Editing a minibinder against a Bdellovibrionales four helix bundle protein

The target is a four helix bundle protein from Bdellovibrionales, or possibly one domain of it: MNLEWEMSKFRTLDLAIEYYSLIERIKLPHHLREQIPRAASSVSLNLAEGNAKLSYLDKKRIYQIALGSFRESQTILKLGRVEDREVERVADHLGACLYKLTTFQVPNKQKSPSP

The starting binder: DNEELLEVFEEMDEIEFMISNARTERQARAALAAIRRLKARIERFLASGSASEEIRDFLRNFLKVLRYEEEDTRDFIRRVRRKKAEGGEGAEEQ

Every structure here is computed, and every verdict on binding is a prediction drawn from those models rather than a measurement.

The first variant edits the binder with I19->K, D57->N and N61->H. I19, in helix 1, rests against the target's R11. In helix 3, D57 grazes the target's Y99, while N61 touches Y99 and hydrogen bonds to the backbone of A96. The result is a large predicted loss, with no reliable placement on the target. Lysine may repel R11, and histidine may not fit asparagine's spot. The starting design remains the parent sequence, the best so far and the base for further edits.

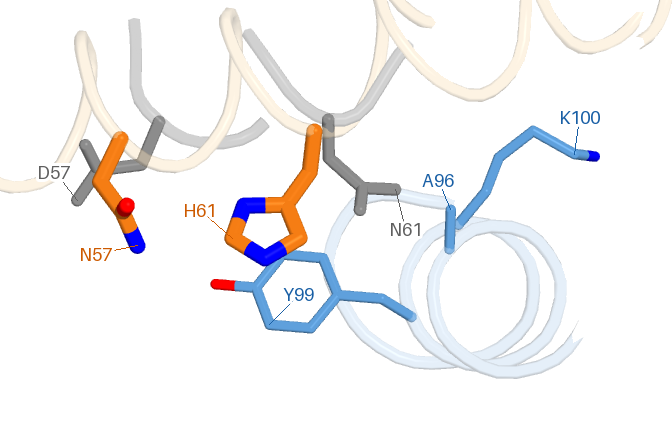
N61->H and D57->N near the target's A96, Y99 and K100, with old side chains gray, new ones orange and target residues blue. Only one of the repeated predictions is pictured each time, with dashes for its possible hydrogen bonds; some don't hold up in repeat predictions, and the text doesn't count them.

Next come E16->A, which removes a salt bridge from helix 1 to the target's K100, and I19->M, beside the target's R11. The predicted effect is strongly negative, and the model cannot settle on a pose. Alanine offers no charge pairing, though methionine may share the blame.

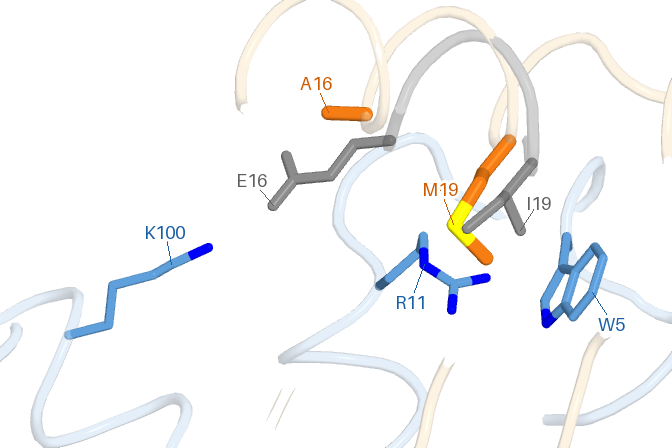
E16->A and I19->M overlaid on the parent's pose, with the target's W5, R11 and K100.

I19->L, E69->Q and D72->K follow. I19 and E69 both meet the target's R11, the latter through a salt bridge, and D72 pairs with the target's R89. This is a far poorer predicted binder, with no trustworthy pose. Trading two helix 3 acids for an amide and a base probably suits these arginines badly.

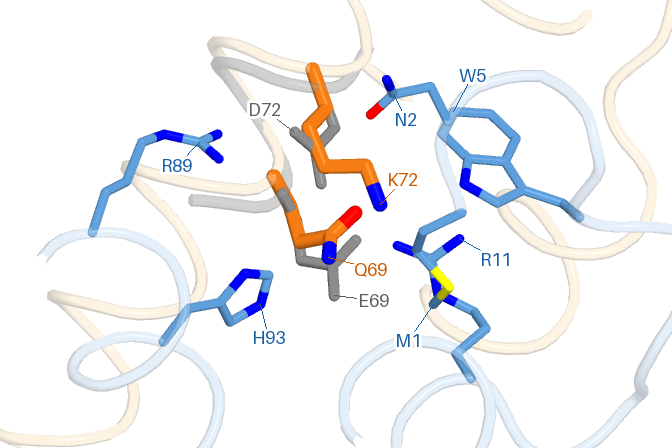
E69->Q and D72->K overlaid on the parent's pose, with target residues including R11, R89 and H93.

Another variant combines N2->F, E10->T and E71->Y. The binder's N2 touches the target's P107, E10 has no lasting partner, and E71 forms a salt bridge with the target's R89. The modelled interaction gets much weaker, and its geometry is uncertain. The missing bridge is one plausible cause.

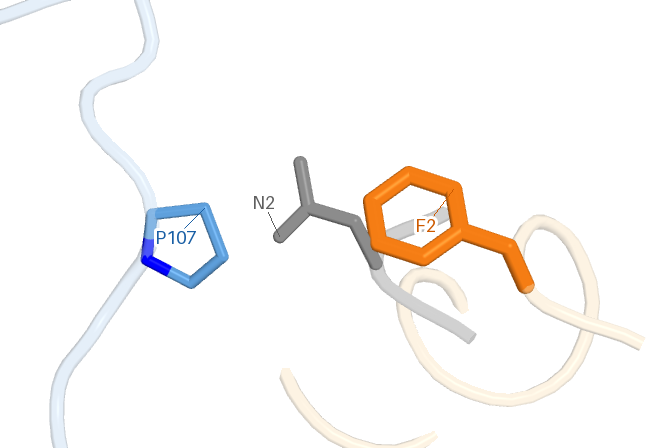
N2->F overlaid on the parent's pose, beside the target's P107.

D57->E lengthens the acid that brushes the target's Y99, and E69->M replaces the one paired with the target's R11. The pair is expected to hurt. E57 still only skims Y99, M69 finds no stable contact, and the binder shifts, taking I19 away from R11. Losing the charge at 69 seems the likelier explanation.

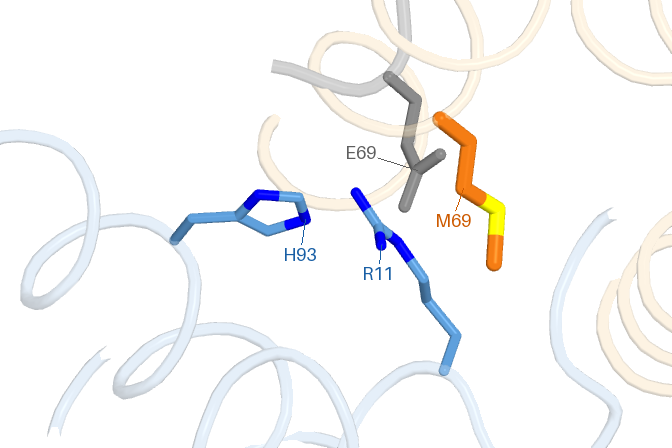
E69->M near the target's R11 and H93.

L6->Q, Y68->L and E71->K arrive together. L6 leans on the target's P107. Y68 lies across the target's R89, D92 and H93, hydrogen bonding to D92, and E71 pairs with R89. The predicted loss is large, and no dependable pose emerges. Leucine lacks tyrosine's flat ring and hydroxyl, and lysine may repel R89.

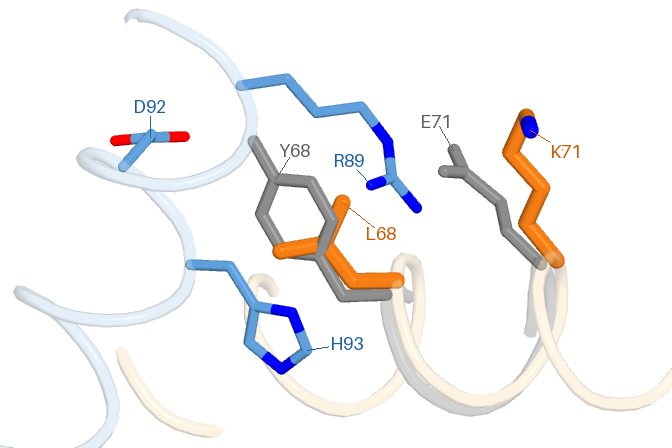
Y68->L and E71->K overlaid on the parent's pose, with the target's R89, D92 and H93.

F9->L, F58->I and Y68->M each replace an aromatic residue. F9 covers the target's F104, V106 and P107, F58 its K100, T103 and F104, and Y68 the patch around its D92. Predicted binding falls sharply, and the binder's position is unresolved. The new side chains are still greasy, which suggests that ring shape matters at one or more of these sites.

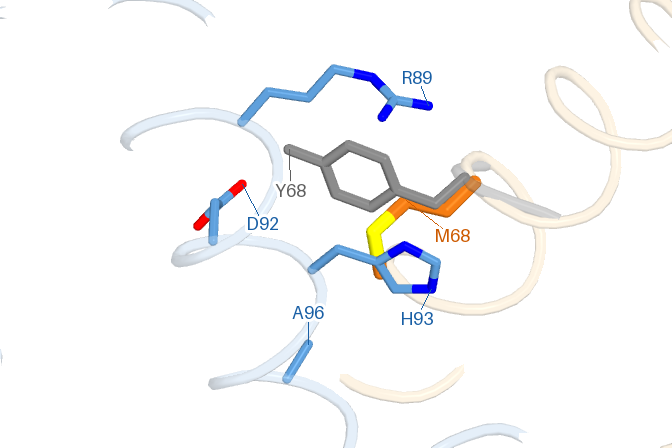
Y68->M overlaid on the parent's pose, with the target's R89, D92, H93 and A96.

The edits E16->R, F58->L and F62->Y surround the target's K100, which pairs with E16 and lies against both phenylalanines. They are expected to hurt badly, and the model gives no convincing complex. Arginine facing lysine is an obvious suspect, though the other edits cannot be cleared.

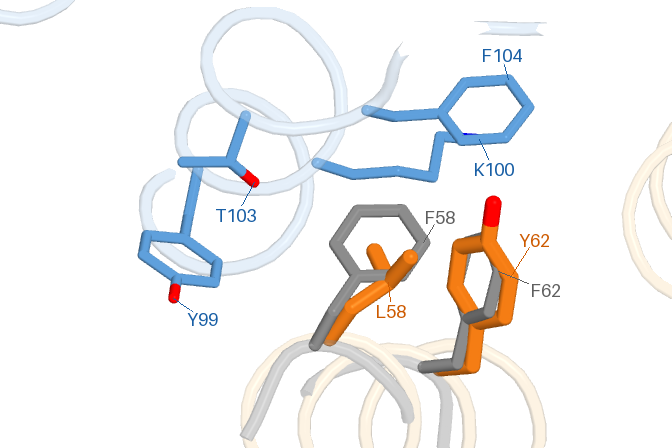
F58->L and F62->Y overlaid on the parent's pose, with the target's Y99, K100, T103 and F104.

With E16->L and D72->M, hydrophobic side chains replace the acids paired with the target's K100 and R89. The modelled interaction weakens greatly, again without a reliable pose. Presumably the new residues offer too little packing to repay the salt bridges.

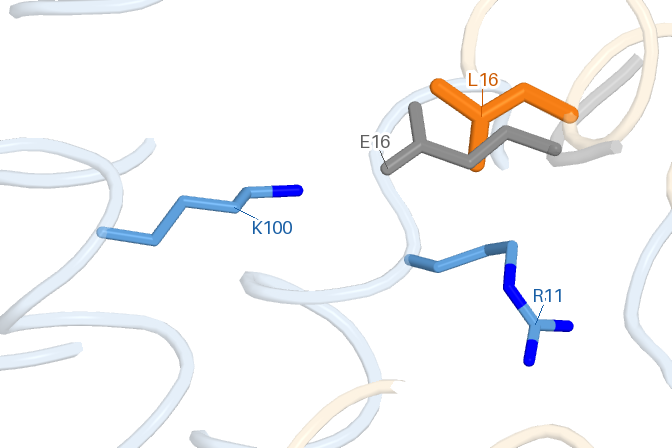
E16->L overlaid on the parent's pose, with the target's R11 and K100.

N2->G and L6->F change two binder residues that touch the target's P107, while D72->W changes a partner of the target's R89. The predicted effect is negative. The binder moves, and W72 settles against the target's W5 and R11. G2 makes no lasting contact, F6 meets the target's N108, and F9 and F58 lose the target's P107 and F104 respectively. Those losses may outweigh anything tryptophan adds.

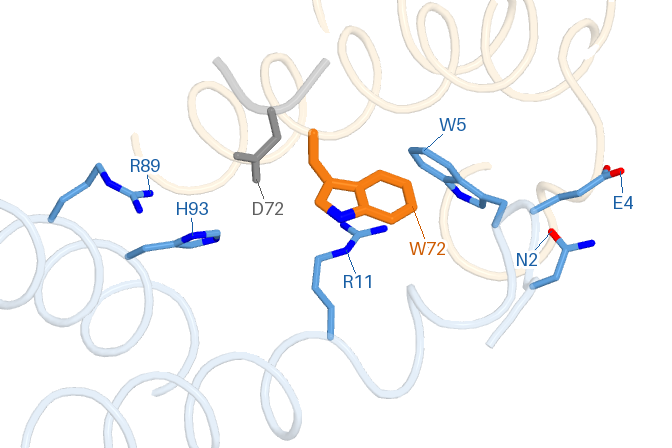
D72->W with target residues including W5, R11 and R89.

I19->K returns beside the target's R11, now with Y68->D at the ring that spans the target's R89, D92 and H93. The variant is a much poorer predicted binder and cannot be placed with confidence. Each edit may bring like charges together, lysine with R11 and aspartate with D92.

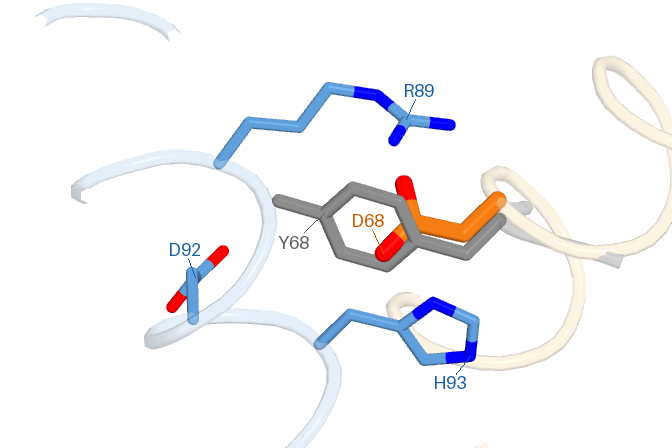
Y68->D overlaid on the parent's pose, with the target's R89, D92 and H93.

F58->H changes the ring lying on the target's K100, T103 and F104, and E69->D shortens the acid paired with the target's R11. Together they bring a large predicted gain and become the parent sequence. H58 touches the target's Y99 and T103 and hydrogen bonds to Y99, while D69 keeps the salt bridge. F9 picks up the target's K100, though it and L6 leave P107. Keeping a ring and a charge while adjusting their fit may be what works, but neither edit is tested alone.

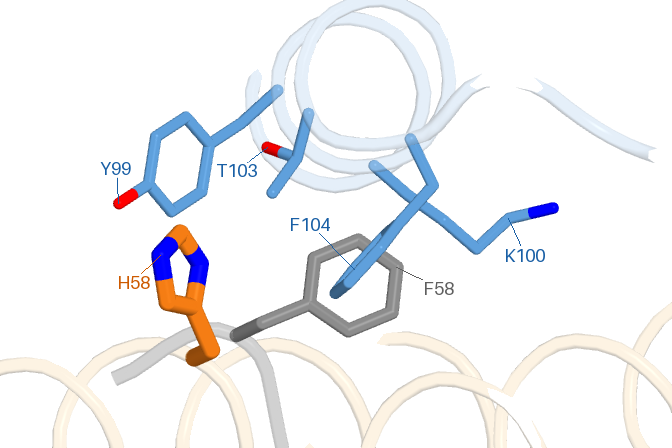
F58->H with the target's Y99, K100, T103 and F104.

On this parent, I19->W, V65->I and D72->W enlarge three side chains. I19 touches the target's R11, D72 now forms a salt bridge with that same arginine, and V65 sits on the target's A96 and C97. The modelled interaction gets stronger, and this variant becomes the parent sequence. I65 also reaches the target's K100, and both tryptophans lie against its M7 and R11, with W72 touching S8 too. The pose shifts, letting the backbones of W19 and S20 hydrogen bond to those of the target's M7 and S8. R11 loses its salt bridges, including those to E16 and D69, but E16 now bonds to its backbone. Broad packing on this target loop seems to compensate. Since D72->W also appeared in a predicted loss, its value may depend on the surrounding edits.

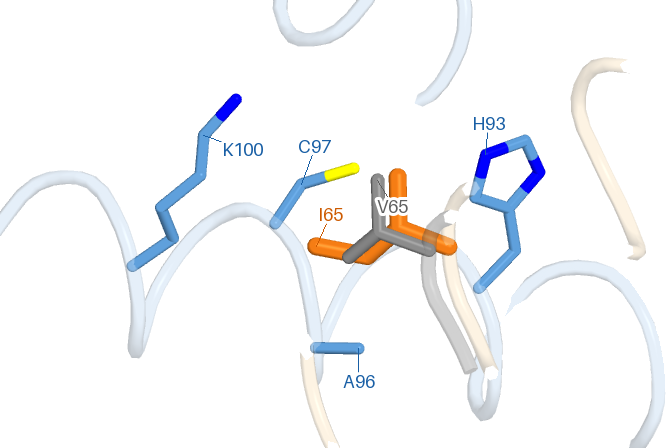
V65->I with the target's H93, A96, C97 and K100.

W19->K replaces the ring against the target's M7 and R11, and E71->Q neutralizes the acid paired with the target's R89. A large predicted loss follows. Neither new residue holds a contact, and the binder shifts, giving up E16's bond to the target's R11 and E25's contact with the target's W5. Both the ring's packing and the salt bridge are probably missed.

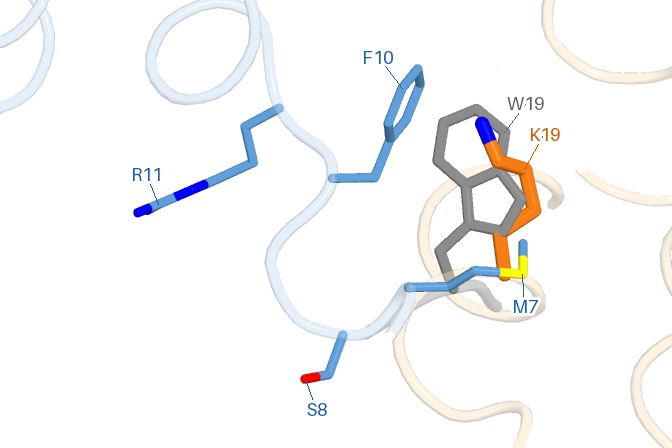
W19->K with the target's M7, S8, F10 and R11.

Then come S20->Q, V80->R and R81->F. S20 bonds to the backbone of the target's S8 and touches its K9, V80 rests on the target's E4 and W5, and R81 just reaches W5. The predicted effect is heavily negative. Q20 bonds to K9's backbone instead, R80 only brushes its partners, and F81 has none. The binder's E25 and I77 lose W5, and K84 loses its salt bridge to E4. Larger residues at 20 or 80 may unseat this part of the target.

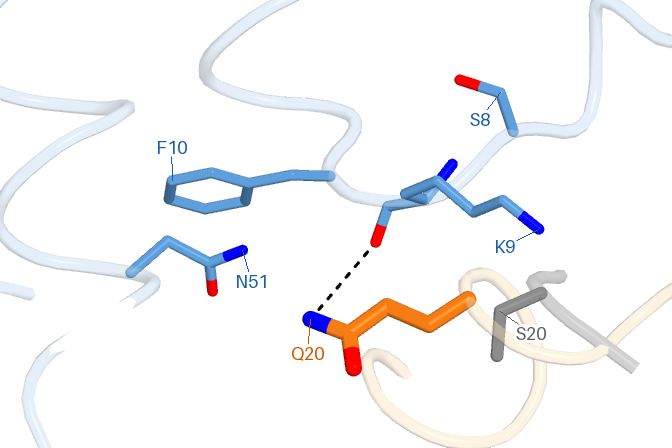
S20->Q with the target's S8, K9, F10 and N51.

R23->Q edits a binder loop residue that touches the target's N2 and sits near the like charge of its K9. It comes with D69->Q, at an acid now hydrogen bonded to the target's H93. The combination is expected to hurt greatly, and no clear pose survives. Easing the repulsion ought to help, so suspicion falls on position 69, where every variant lacking an acid has fared worse, although R23's own contact could matter.

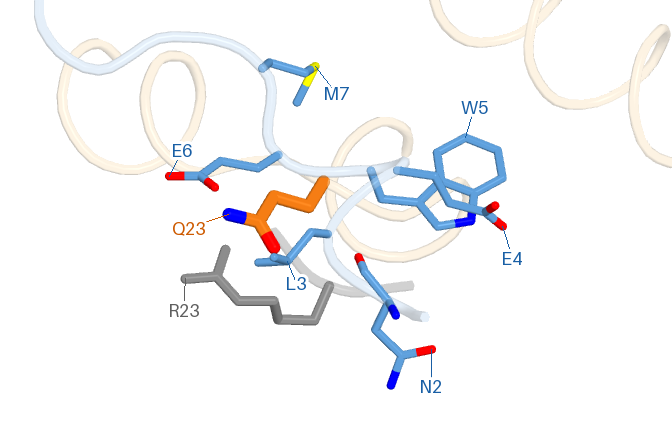
R23->Q overlaid on the parent's pose, with the target's residues N2 through M7.

The best design overall carries F58->H, E69->D, I19->W, V65->I and D72->W. It is a far better predicted binder than the start, with a confidently modelled interface.

Its sequence is: DNEELLEVFEEMDEIEFMWSNARTERQARAALAAIRRLKARIERFLASGSASEEIRDHLRNFLKILRYDEEWTRDFIRRVRRKKAEGGEGAEEQ

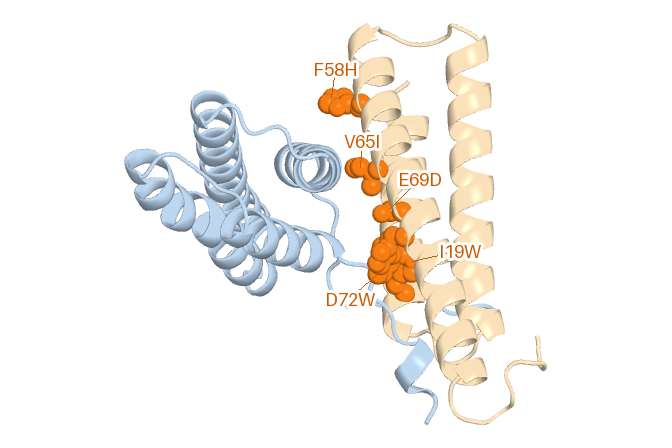
The final complex, with the target pale blue, the binder pale orange and the side chains that differ from the start as orange spheres.

For the target's helical stretch from R89 to F104, the predictions favor rings and compact packing: tyrosine at binder position 68 over R89, D92 and H93, isoleucine at 65 on A96 and C97, histidine at 58 by Y99, and phenylalanines at 9 and 62 against K100 and F104. N61 and K64 add polar links to the target's A96 backbone and D92. Toward the target's N-terminus, they favor tryptophans at 19 and 72 against M7 and R11, a small serine at 20, and valine at 80 on W5.

They also favor keeping acids at binder positions 16, 69 and 71, facing the target's R11, H93 and R89. The changes to avoid appear to be neutralizing those acids, putting positive charge near the target's arginines or K100, and swapping interface rings for aliphatic chains. Because every variant changes several residues, these preferences are inferences from combinations of edits.